A minibinder on the P1 head subdomain of SecDF from Pedobacter

A phenylalanine held out in a loop is the landmark of this site. Its ring is broad, greasy and exposed, so a binder can cover it with side chains of its own. Around it lie a tyrosine, several nonpolar strand residues, and a scatter of charged and polar groups that want partners.

The target is the SecDF P1 head subdomain domain-containing protein from Pedobacter; SecDF is a membrane protein that assists protein export in bacteria. The binder is a helical minibinder of 87 residues. Its structures are computed models, and the verdicts on binding express how good each interface is predicted to be, with no experiment behind them.

Target sequence: MKALVNTILILIISFGNALSDVPKNKLQSGWYLITDNKTSTSIKLNKSDKVYMIEKEIFISVKSIAHMEVAMERYGNRNNPILNFTLDSDASSKLGSLSSGFNTNRQMGLIINNKLIQVVTIFGEFSGNKISLAGKFTKEELLKLKTSIEDEKH

Starting binder: SKELEKILKELDKVDKGDMKKVAKAMKKVIKEVEKKGIKISKRDLIKEIFKYLLKRPKLSVDDLKQFPGFNVEEYSKILKEAVDELE

The two are predicted to dock like this:
């Protein structure tokens, strides 16, 4: 009786571990469209309690970034660091197409190294080929993000 | 104008906790201004919207920067002008 009970307990533990041993998939870094679909992948905004749902398919991969630059941007007496992205033509076209419809209140989230870095709300038609990461980021944080993107692109 | 100020009051409904609703309210203001034929450029209207939102304690410059993801240079310039005009 004790030997049989111990055998069953070991099998239950092993079976539980096999069921919980789902591979952890690293999300490809880039921009994902935000969705209201409750069954979609959830992700917490970095340094926040806010949770967003993202669409399964990446919208714009970091591989579509042709150029990155950390720069300073001034608002009144404030001088804040920003990370500027220059998109390739395919990514620029995708964003232009998304923004040209009547549904201009869509959101997209930038994911780098499985972290949701920022959510932006699409407002107005996109033109050109540049977008920025701005907000409460230090220059050091933006340089680290730039390096992470460079590493993933290679 | 007094008519523009009345339309801008639609922005009193917004909360920084839901930037989608802020974007929708801004879009509604722009459409209403066009419908009523108020003579203002789209650029100046966006600037007046930013000035209105910044005067309220609900939104900051950092909140409004969530919109510069499009045409970052133009929206950044408009926001800088709005900040300067409020000083």
């Amino acid at each position: 009786m004790k030997a049989l009970v111990n055998t069953i307990l070991i099998l239950i533990i092993s079976f539980g571990n096999a069921l919980s041993d789902v591979p952890k998939n690293k999300l490809q870094s880039g921009w994902y469209l935000i969705t209201d679909n409750k069954t979609s992948t959830s992700i917490k905004l970095n340094k926040s309690d806010k949770v967003y749902m993202i669409e399964k398919e990446i919208f714009i991969s970091v591989k579509s970034i042709a150029h990155m630059e950390v720069a300073m941007e001034r608002y009144g007496n404030r001088n804040n660091p920003i990370l500027n992205f220059t998109l390739d033509s395919d990514a620029s076209s995708k964003l232009g197409s998304l923004s040209s419809g009547f549904n201009t209140n869509r959101q997209m989230g930038l994911i780098i190294n499985n972290k949701l870095i920022q959510v932006v709300t699409i407002f107005g038609e996109f033109s050109g080929n540049k977008i920025s990461l701005a907000g409460k980021f230090t220059k050091e944080e933006l340089l680290k993000l730039k390096t992470s993107i460079e590493d993933e692109k290679h | 104008s007094k008519e523009l100020e009345k339309i801008l009051k639609e922005l009193d409904k917004v909360d920084k906790g839901d930037m989608k609703k802020v974007a929708k309210a801004m879009k509604k203001v722009i459409k209403e201004v066009e419908k009523k034929g108020i003579k203002i450029s789209k650029r100046d209207l966006i600037k007046e919207i930013f000035k209105y939102l910044l005067k309220r304690p609900k939104l900051s410059v950092d909140d409004l920067k969530q919109f510069p993801g499009f045409n970052v240079e133009e929206y950044s310039k408009i926001l800088k002008e709005a900040v300067d005009e409020l000083e």

The landmark is target Phe123. In the starting model, the binder's helix 2 covers it with Met26, Lys27 and Ile30, and Tyr75 of helix 5 joins them. Helix 4 sends Phe70 toward target Leu95, Ile122 and Phe126, while Lys65 pairs with target Glu73. Helix 5 also lays Leu79 and Lys80 against target Tyr75. This design is the first template.

The first variant carries Lys20Leu on helix 2, Lys65Glu+Gln66Leu on helix 4 and Leu79Ile on helix 5. The modelled interface is about as good as before, and the template stays. Lys20 gives up a salt bridge with target Asp36, though Leu20 still lies on target Gln107 and reaches target Asn105. Glu65 loses the pairing with target Glu73 and keeps only target Ala134. Leu66 gains contact with target Gln118, and Ile79 still covers target Tyr75. New nonpolar contact may offset the lost charge pairs.

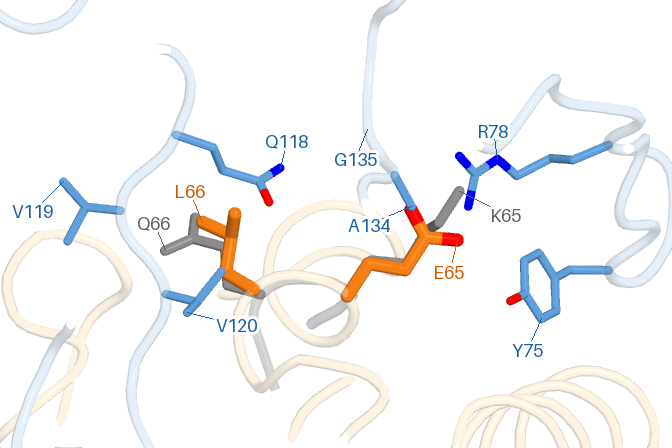
Close-up of Lys65Glu and Gln66Leu near target Tyr75, Gln118 and Ala134, with old side chains gray, new ones orange and target residues blue. Only one of the repeated predictions is pictured each time, with dashes for its possible hydrogen bonds; the description keeps to bonds found in a majority of the models.

The next variant joins Val61Ile on helix 4 to Val72Asn in the loop before helix 5. Together they are expected to help, and both enter the template. Ile61 rests on target Tyr75 just as Val61 did. At position 72, contact with target Ser132 gives way to a hydrogen bond from the Asn72 side chain to the backbone of target Glu125. A polar side chain probably suits that exposed backbone better than valine, but the two changes are not separated.

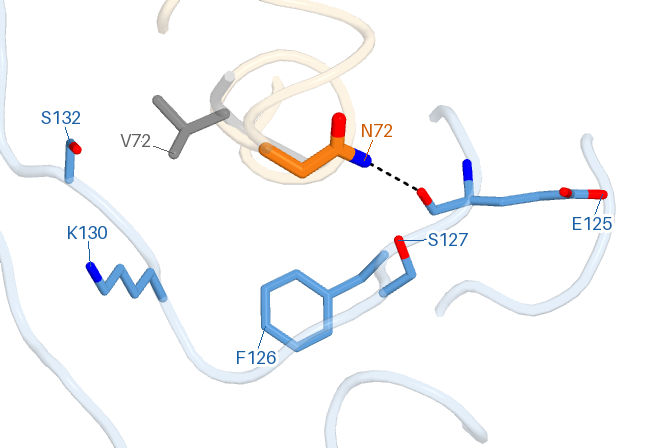
Close-up of Val72Asn near target Glu125, Phe126 and Ser132.

Ala23Ser+Ser76Leu places one change on helix 2 and one on helix 5. The modelled interface deteriorates, so the template is kept. Ser23 trades Ala23's contact with target Phe123 for a hydrogen bond to target Asn105. Leu76 only grazes its surroundings, including target Tyr75 and Ile82. Nearby, Lys27 loses its hydrogen bond to the backbone of target Asn103. A leucine with so little to cover probably adds little, though the pair leaves the blame undivided.

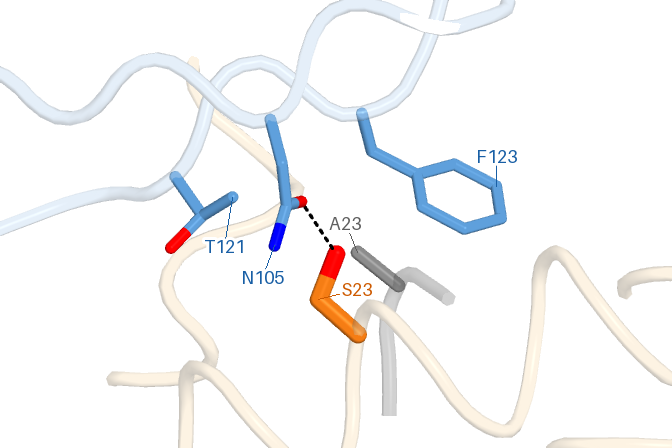
Close-up of Ala23Ser near target Asn105, Thr121 and Phe123.

Two helix 4 positions change in Ile61Tyr+Gln66Glu. This variant is expected to hurt, and neither change is carried forward. Tyr61 still lies against target Tyr75, and residue 66 keeps its backbone-to-backbone hydrogen bond with target Thr121. The losses are elsewhere: Ala23 and Phe70 both come away from target Phe123. Lys20 and Lys27 even gain polar contacts, so the contacts at the changed positions do not explain the decline.

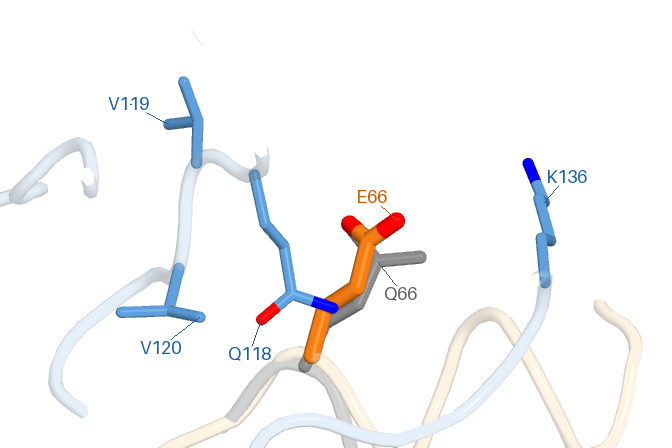
Close-up of Gln66Glu near target Gln118, Val119, Val120 and Lys136.

Ala23Ser and Ser76Leu return in the next variant, now with Pro57Gly in a loop and Lys65Leu on helix 4. This time the modelled interface improves, and all four changes join the template. The binder settles in a somewhat different position. Lys65 had a salt bridge with target Glu73 and a hydrogen bond to target Tyr75; Leu65 instead lies against target Tyr75, Asn80, Ala134 and Gly135. Ser23 and Leu76 make only marginal contacts, and position 57 touches nothing before or after. Since the serine and leucine without the other two changes ranked below this same template, the difference lies with Pro57Gly, Lys65Leu or their combination with the rest. Leu65's broader nonpolar contact is the likelier source, but it is not isolated.

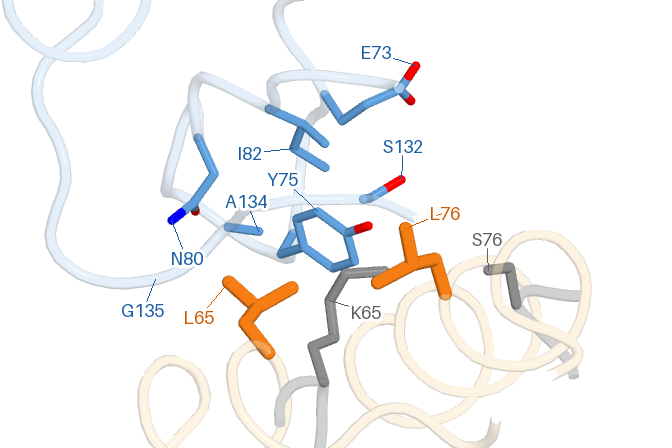
Close-up of Lys65Leu and Ser76Leu near target Tyr75, Asn80, Ala134 and Gly135.

Met26Phe is a single change on helix 2, opposite target Phe123. It is expected to hurt, and Met26 stays. Both side chains cover the target ring, so the main contact survives. Glu87, far along the binder chain, loses a hydrogen bond to the backbone of target Asn77. A bulkier, stiffer ring may be harder to accommodate than flexible methionine, although the listed contacts do not prove it.

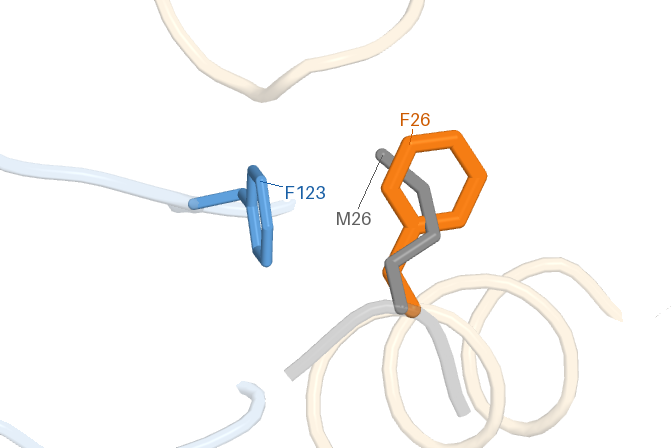
Close-up of Met26Phe at target Phe123.

Phe70Val+Glu73Pro alters the end of helix 4 and the start of helix 5. The modelled interface deteriorates, and the template is unchanged. Phe70 reaches target Leu95, Met108, Ile122 and Phe126; the smaller Val70 keeps only Met108 from that set and adds target Ile131. Glu73 forms a salt bridge with target Lys130, which Pro73 can touch but not pair with. Lost nonpolar cover and lost charge pairing both plausibly contribute, in unknown shares.

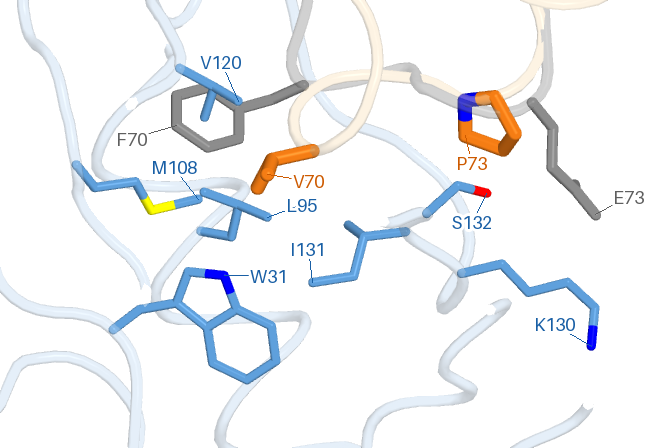
Close-up of Phe70Val and Glu73Pro near target Leu95, Met108, Lys130 and Ile131, with the old binder laid onto the new pose.

The following variant combines Asn72Gly in the loop with Leu79Gln, Lys80Phe and Asp84Glu on helix 5. The predicted interface is far worse, and none of the four is kept. Asn72 had met target Ile131 and Ser132, with a hydrogen bond to the latter; Gly72 merely brushes target Lys130. Gln79 gains a hydrogen bond to target Tyr75 while still lying on it. Phe80 also covers that tyrosine but loses Lys80's salt bridge with target Glu73. Glu84 has no lasting contact. Removing the asparagine side chain and the lysine charge may both cost something, but four changes cannot be ranked against one another.

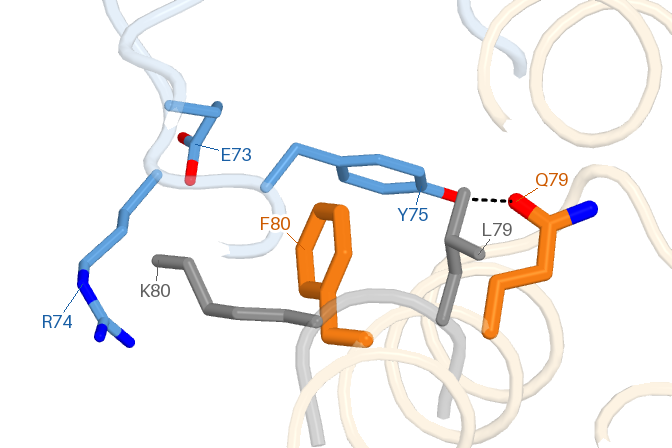
Close-up of Leu79Gln and Lys80Phe near target Glu73, Arg74 and Tyr75.

Met19Val+Ile30Val+Asn71Gly+Glu87Ala spans helix 2, helix 4 and the chain's end. This variant is expected to hurt, and the template holds. The two valines sit where contact is already marginal. Asn71 loses a hydrogen bond to target Ser127, though the backbone of Gly71 pairs with that of target Ser132. Ala87 loses both the contact with target Gly76 and the hydrogen bond to the backbone of target Asn77. Shortening two polar side chains that had partners is a reasonable suspect, not an isolated cause.

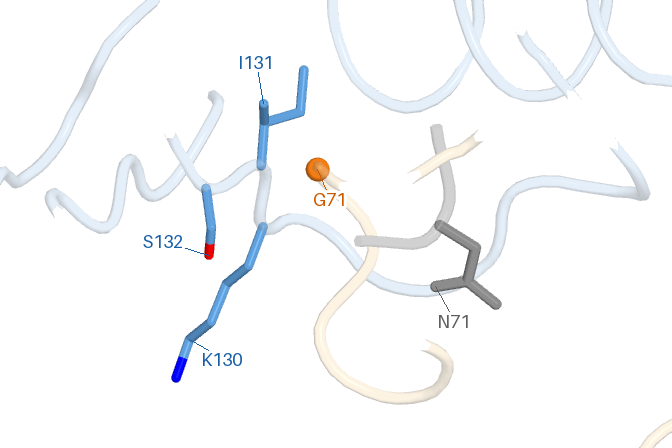
Close-up of Asn71Gly near target Lys130, Ile131 and Ser132, with the old binder laid onto the new pose.

Glu73Phe tests the start of helix 5 alone. The modelled interface deteriorates sharply, and Glu73 remains. Its salt bridge with target Lys130 disappears, and Phe73 only skims target Asn84, Lys130 and Ser132. The binder's Lys80 also loses its own salt bridge with target Glu73. Gly69 and Asn71 gain hydrogen bonds, evidently without making up the difference. An uncharged ring cannot replace the charge pairing with lysine, which probably explains much of the drop.

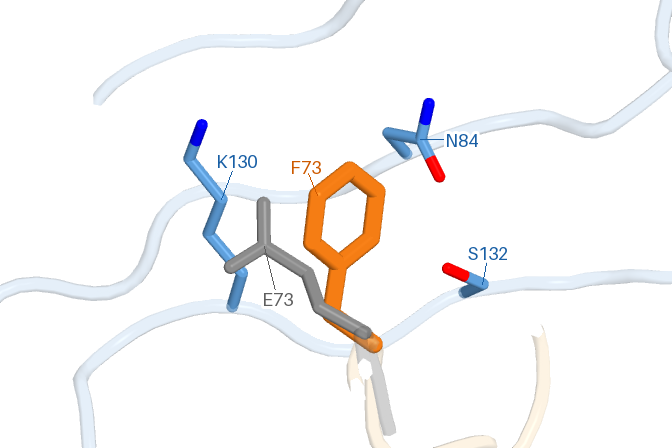
Close-up of Glu73Phe near target Asn84, Lys130 and Ser132.

Pro68Leu+Phe70Trp on helix 4 is combined with Tyr75Gly+Lys80Asp on helix 5. The outcome is a far worse predicted interface, so the template is unaltered. The binder moves on the target. Leu68 loses contact with target Val120, and Gly75 drops the slight touch on target Phe123. Trp70 retains target Leu95, Ile122 and Phe126, exchanging Met108 for Ile131. Asp80 still reaches target Tyr75 but can no longer pair with target Glu73; two negative charges there should repel. That is one likely cost among several.

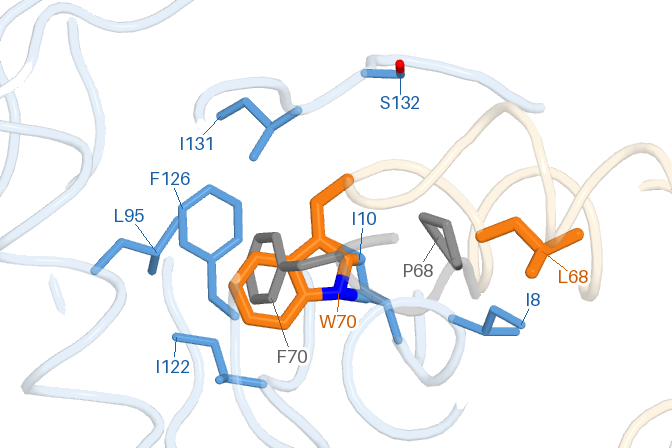
Close-up of Pro68Leu and Phe70Trp near target Leu95, Ile122, Phe126 and Ile131, with the old binder laid onto the new pose.

Ser23Ala+Lys27Arg changes two neighbours on helix 2. The prediction is essentially level, and the template keeps serine and lysine. Ala23 grazes almost the same residues as Ser23. Arg27 still covers target Phe123 and adds hydrogen bonds to target Asn105 and to the backbone of target Ile122 and Phe123, while giving up the one to the backbone of target Thr104. Both residues at position 27 are positive and long, which may be why the exchange matters little here.

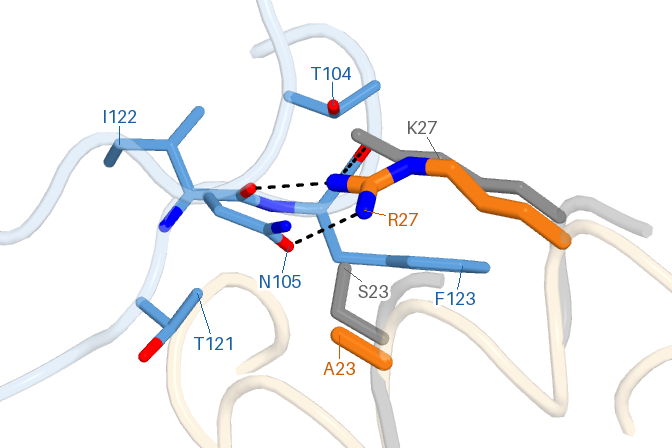
Close-up of Ser23Ala and Lys27Arg near target Thr104, Asn105, Ile122 and Phe123.

Phe70Lys+Asn72Tyr puts a charge on helix 4 and a larger ring in the loop. The modelled interface again becomes far worse, and neither change is retained. Phe70's contacts with target Leu95, Met108, Ile122 and Phe126 all vanish. Lys70 lies instead near target Glu125, with backbone hydrogen bonds to target Glu125 and Ser127. Tyr72 still touches target Ile131 and Ser132 but loses the hydrogen bond to Ser132. A charged side chain is a poor substitute for an aromatic ring among nonpolar residues, which likely weighs heavily in this pair.

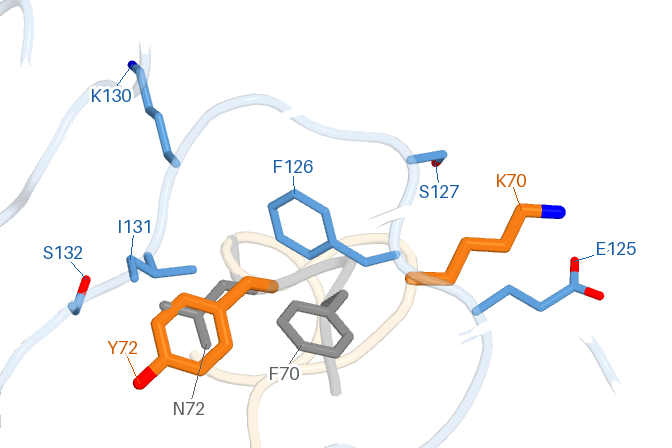
Close-up of Phe70Lys and Asn72Tyr near target Glu125, Ile131 and Ser132, with the old binder laid onto the new pose.

Ser60Asp is a single change in the loop before helix 4. It is expected to help, and Asp60 enters the template. Neither side chain has a lasting contact with the target. Elsewhere, Pro68 gains contact with target Ile122 and a backbone hydrogen bond with target Phe123, while Phe70 leaves target Leu95 and Met108. The gain belongs to this change, but the mixed contacts do not explain it.

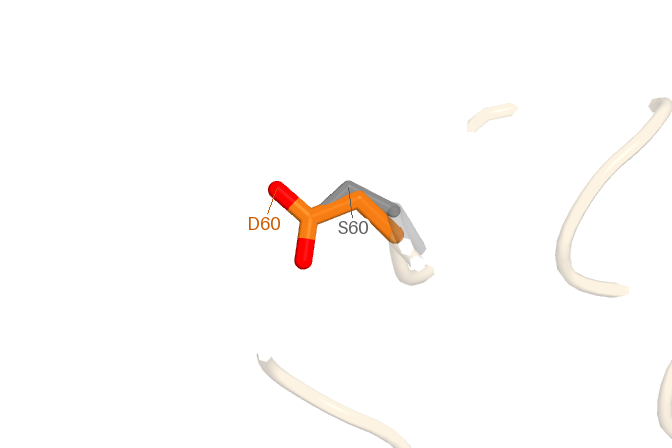
Close-up of Ser60Asp, with no target residue close enough to be drawn.

Lys20Glu+Lys27Arg on helix 2 comes with Phe67Tyr on helix 4 and Leu79Met on helix 5. The predicted interface is far worse, and the template stays as it was. Glu20 loses Lys20's contacts with target Asn105 and Gln107, leaving a faint touch on target Lys50. Arg27 keeps its hydrogen bond to the backbone of target Thr104 and gains one to target Asn105, but leaves target Phe123. Tyr67 also gives up Phe123 while keeping target Thr121, and Met79 only skims target Tyr75. With less cover over both target rings, a decline is unsurprising, though no one change can be blamed.

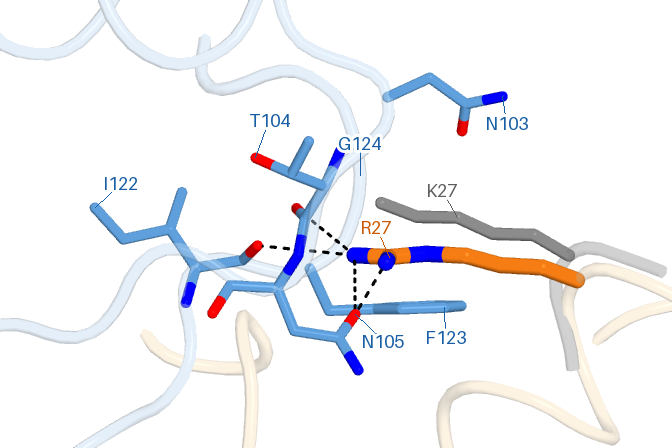
Close-up of Lys27Arg near target Thr104, Asn105 and Phe123.

Ser23Asp returns to helix 2 as a single change. It is expected to hurt, and serine is retained. Ser23 has a hydrogen bond to target Asn105; Asp23 loses it and only brushes target Ile122 and Phe123. Lys27 also comes away from target Phe123. A negative charge beside these nonpolar residues is probably unwelcome.

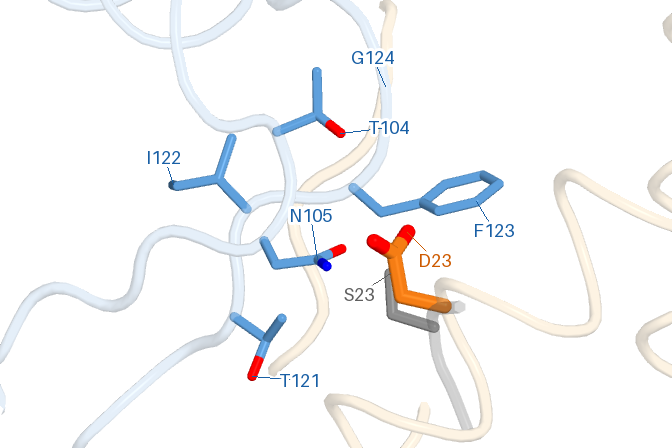
Close-up of Ser23Asp near target Asn105, Ile122 and Phe123.

Gln66Leu+Phe70Lys sets two changes on helix 4. The modelled interface deteriorates badly, and both original residues stay. Leu66 gives up target Gln118 for a slight touch on target Val120 and Thr121. Lys70 loses the backbone hydrogen bonds with target Ser127 and only grazes it and target Glu125. Leu65 and Glu73 also lose contacts, with target Ala134 and Lys130. Replacing an aromatic side chain with a charged one is again the plausible main cost, but the pair does not isolate it.

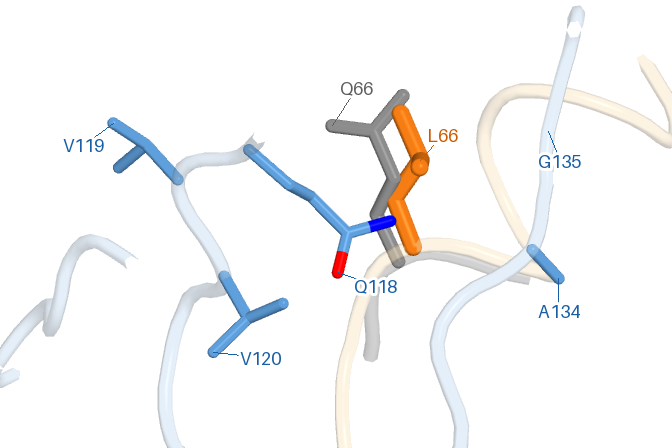
Close-up of Gln66Leu near target Gln118, Val119 and Val120.

Glu32Lys on helix 2 is paired with Pro68Ala on helix 4. The modelled interface improves, and both changes join the template. Position 32 has no lasting target contact in either form. Pro68 had touched target Val120, Thr121 and Ile122 and shared a backbone hydrogen bond with target Phe123; Ala68 has none of these. Meanwhile Lys42 gains a salt bridge with target Glu125, Leu65 regains target Asn80, and Gln66 gains a hydrogen bond to the backbone of target Val119. These gains may outweigh the loss, but the contacts do not show which change brings them about.

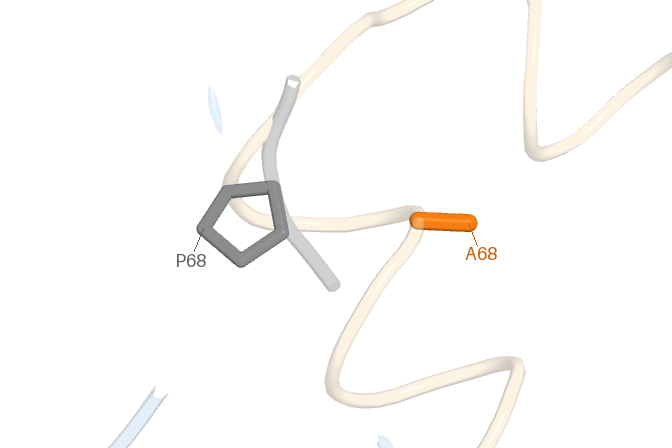
Close-up of Pro68Ala, with the old binder laid onto the new pose and no target residue close enough to be drawn.

The template now stands as the best design overall, and its interface is predicted to be far better than the starting one. It carries Ala23Ser, Glu32Lys, Pro57Gly, Ser60Asp, Val61Ile, Lys65Leu, Pro68Ala, Val72Asn and Ser76Leu.

Final binder: SKELEKILKELDKVDKGDMKKVSKAMKKVIKKVEKKGIKISKRDLIKEIFKYLLKRGKLDIDDLLQFAGFNNEEYLKILKEAVDELE

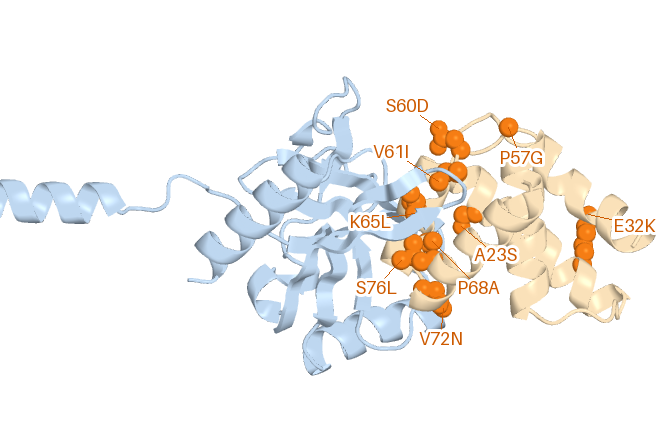
The whole final complex, with the target pale blue, the binder pale orange and the side chains that differ from the start shown as orange spheres.

What this target wants, as far as the predictions go, is nonpolar cover over its two exposed rings, framed by well-placed charges. For target Phe123, they favor flexible Met26 over phenylalanine, with Lys27 and Ile30 alongside. Position 23 wants something small and uncharged: serine and alanine look interchangeable in the one near-level comparison, while aspartate alone is unfavorable.

For target Tyr75, the best design uses Leu65, Leu79, Lys80 and Val83. Leucine at 65 appears in a favorable combination, whereas glutamate there brought no clear gain. Leu79 is a sound default, since isoleucine came in a neutral group and glutamine and methionine in much poorer ones.

Phe70 belongs among target Leu95, Met108, Val120 and Ile131. Valine, tryptophan and lysine there all came in weaker variants, lysine twice in much weaker ones, but always with other changes. An aromatic ring of phenylalanine's size is therefore the safest choice, not a proven requirement.

Among the charges, Glu73 facing target Lys130 has the clearest support, because phenylalanine alone in its place is strongly unfavorable. Lys80 facing target Glu73 is worth keeping, though its replacements were never tested alone. Asn72 suits the polar loop near target Glu125, with the same reservation.

The predictions advise against negative charge at position 23, loss of the charge at 73, and a charged side chain at 70. They also counsel humility: Ser60Asp helps without touching the target, so a contact list is not a complete account of a good interface.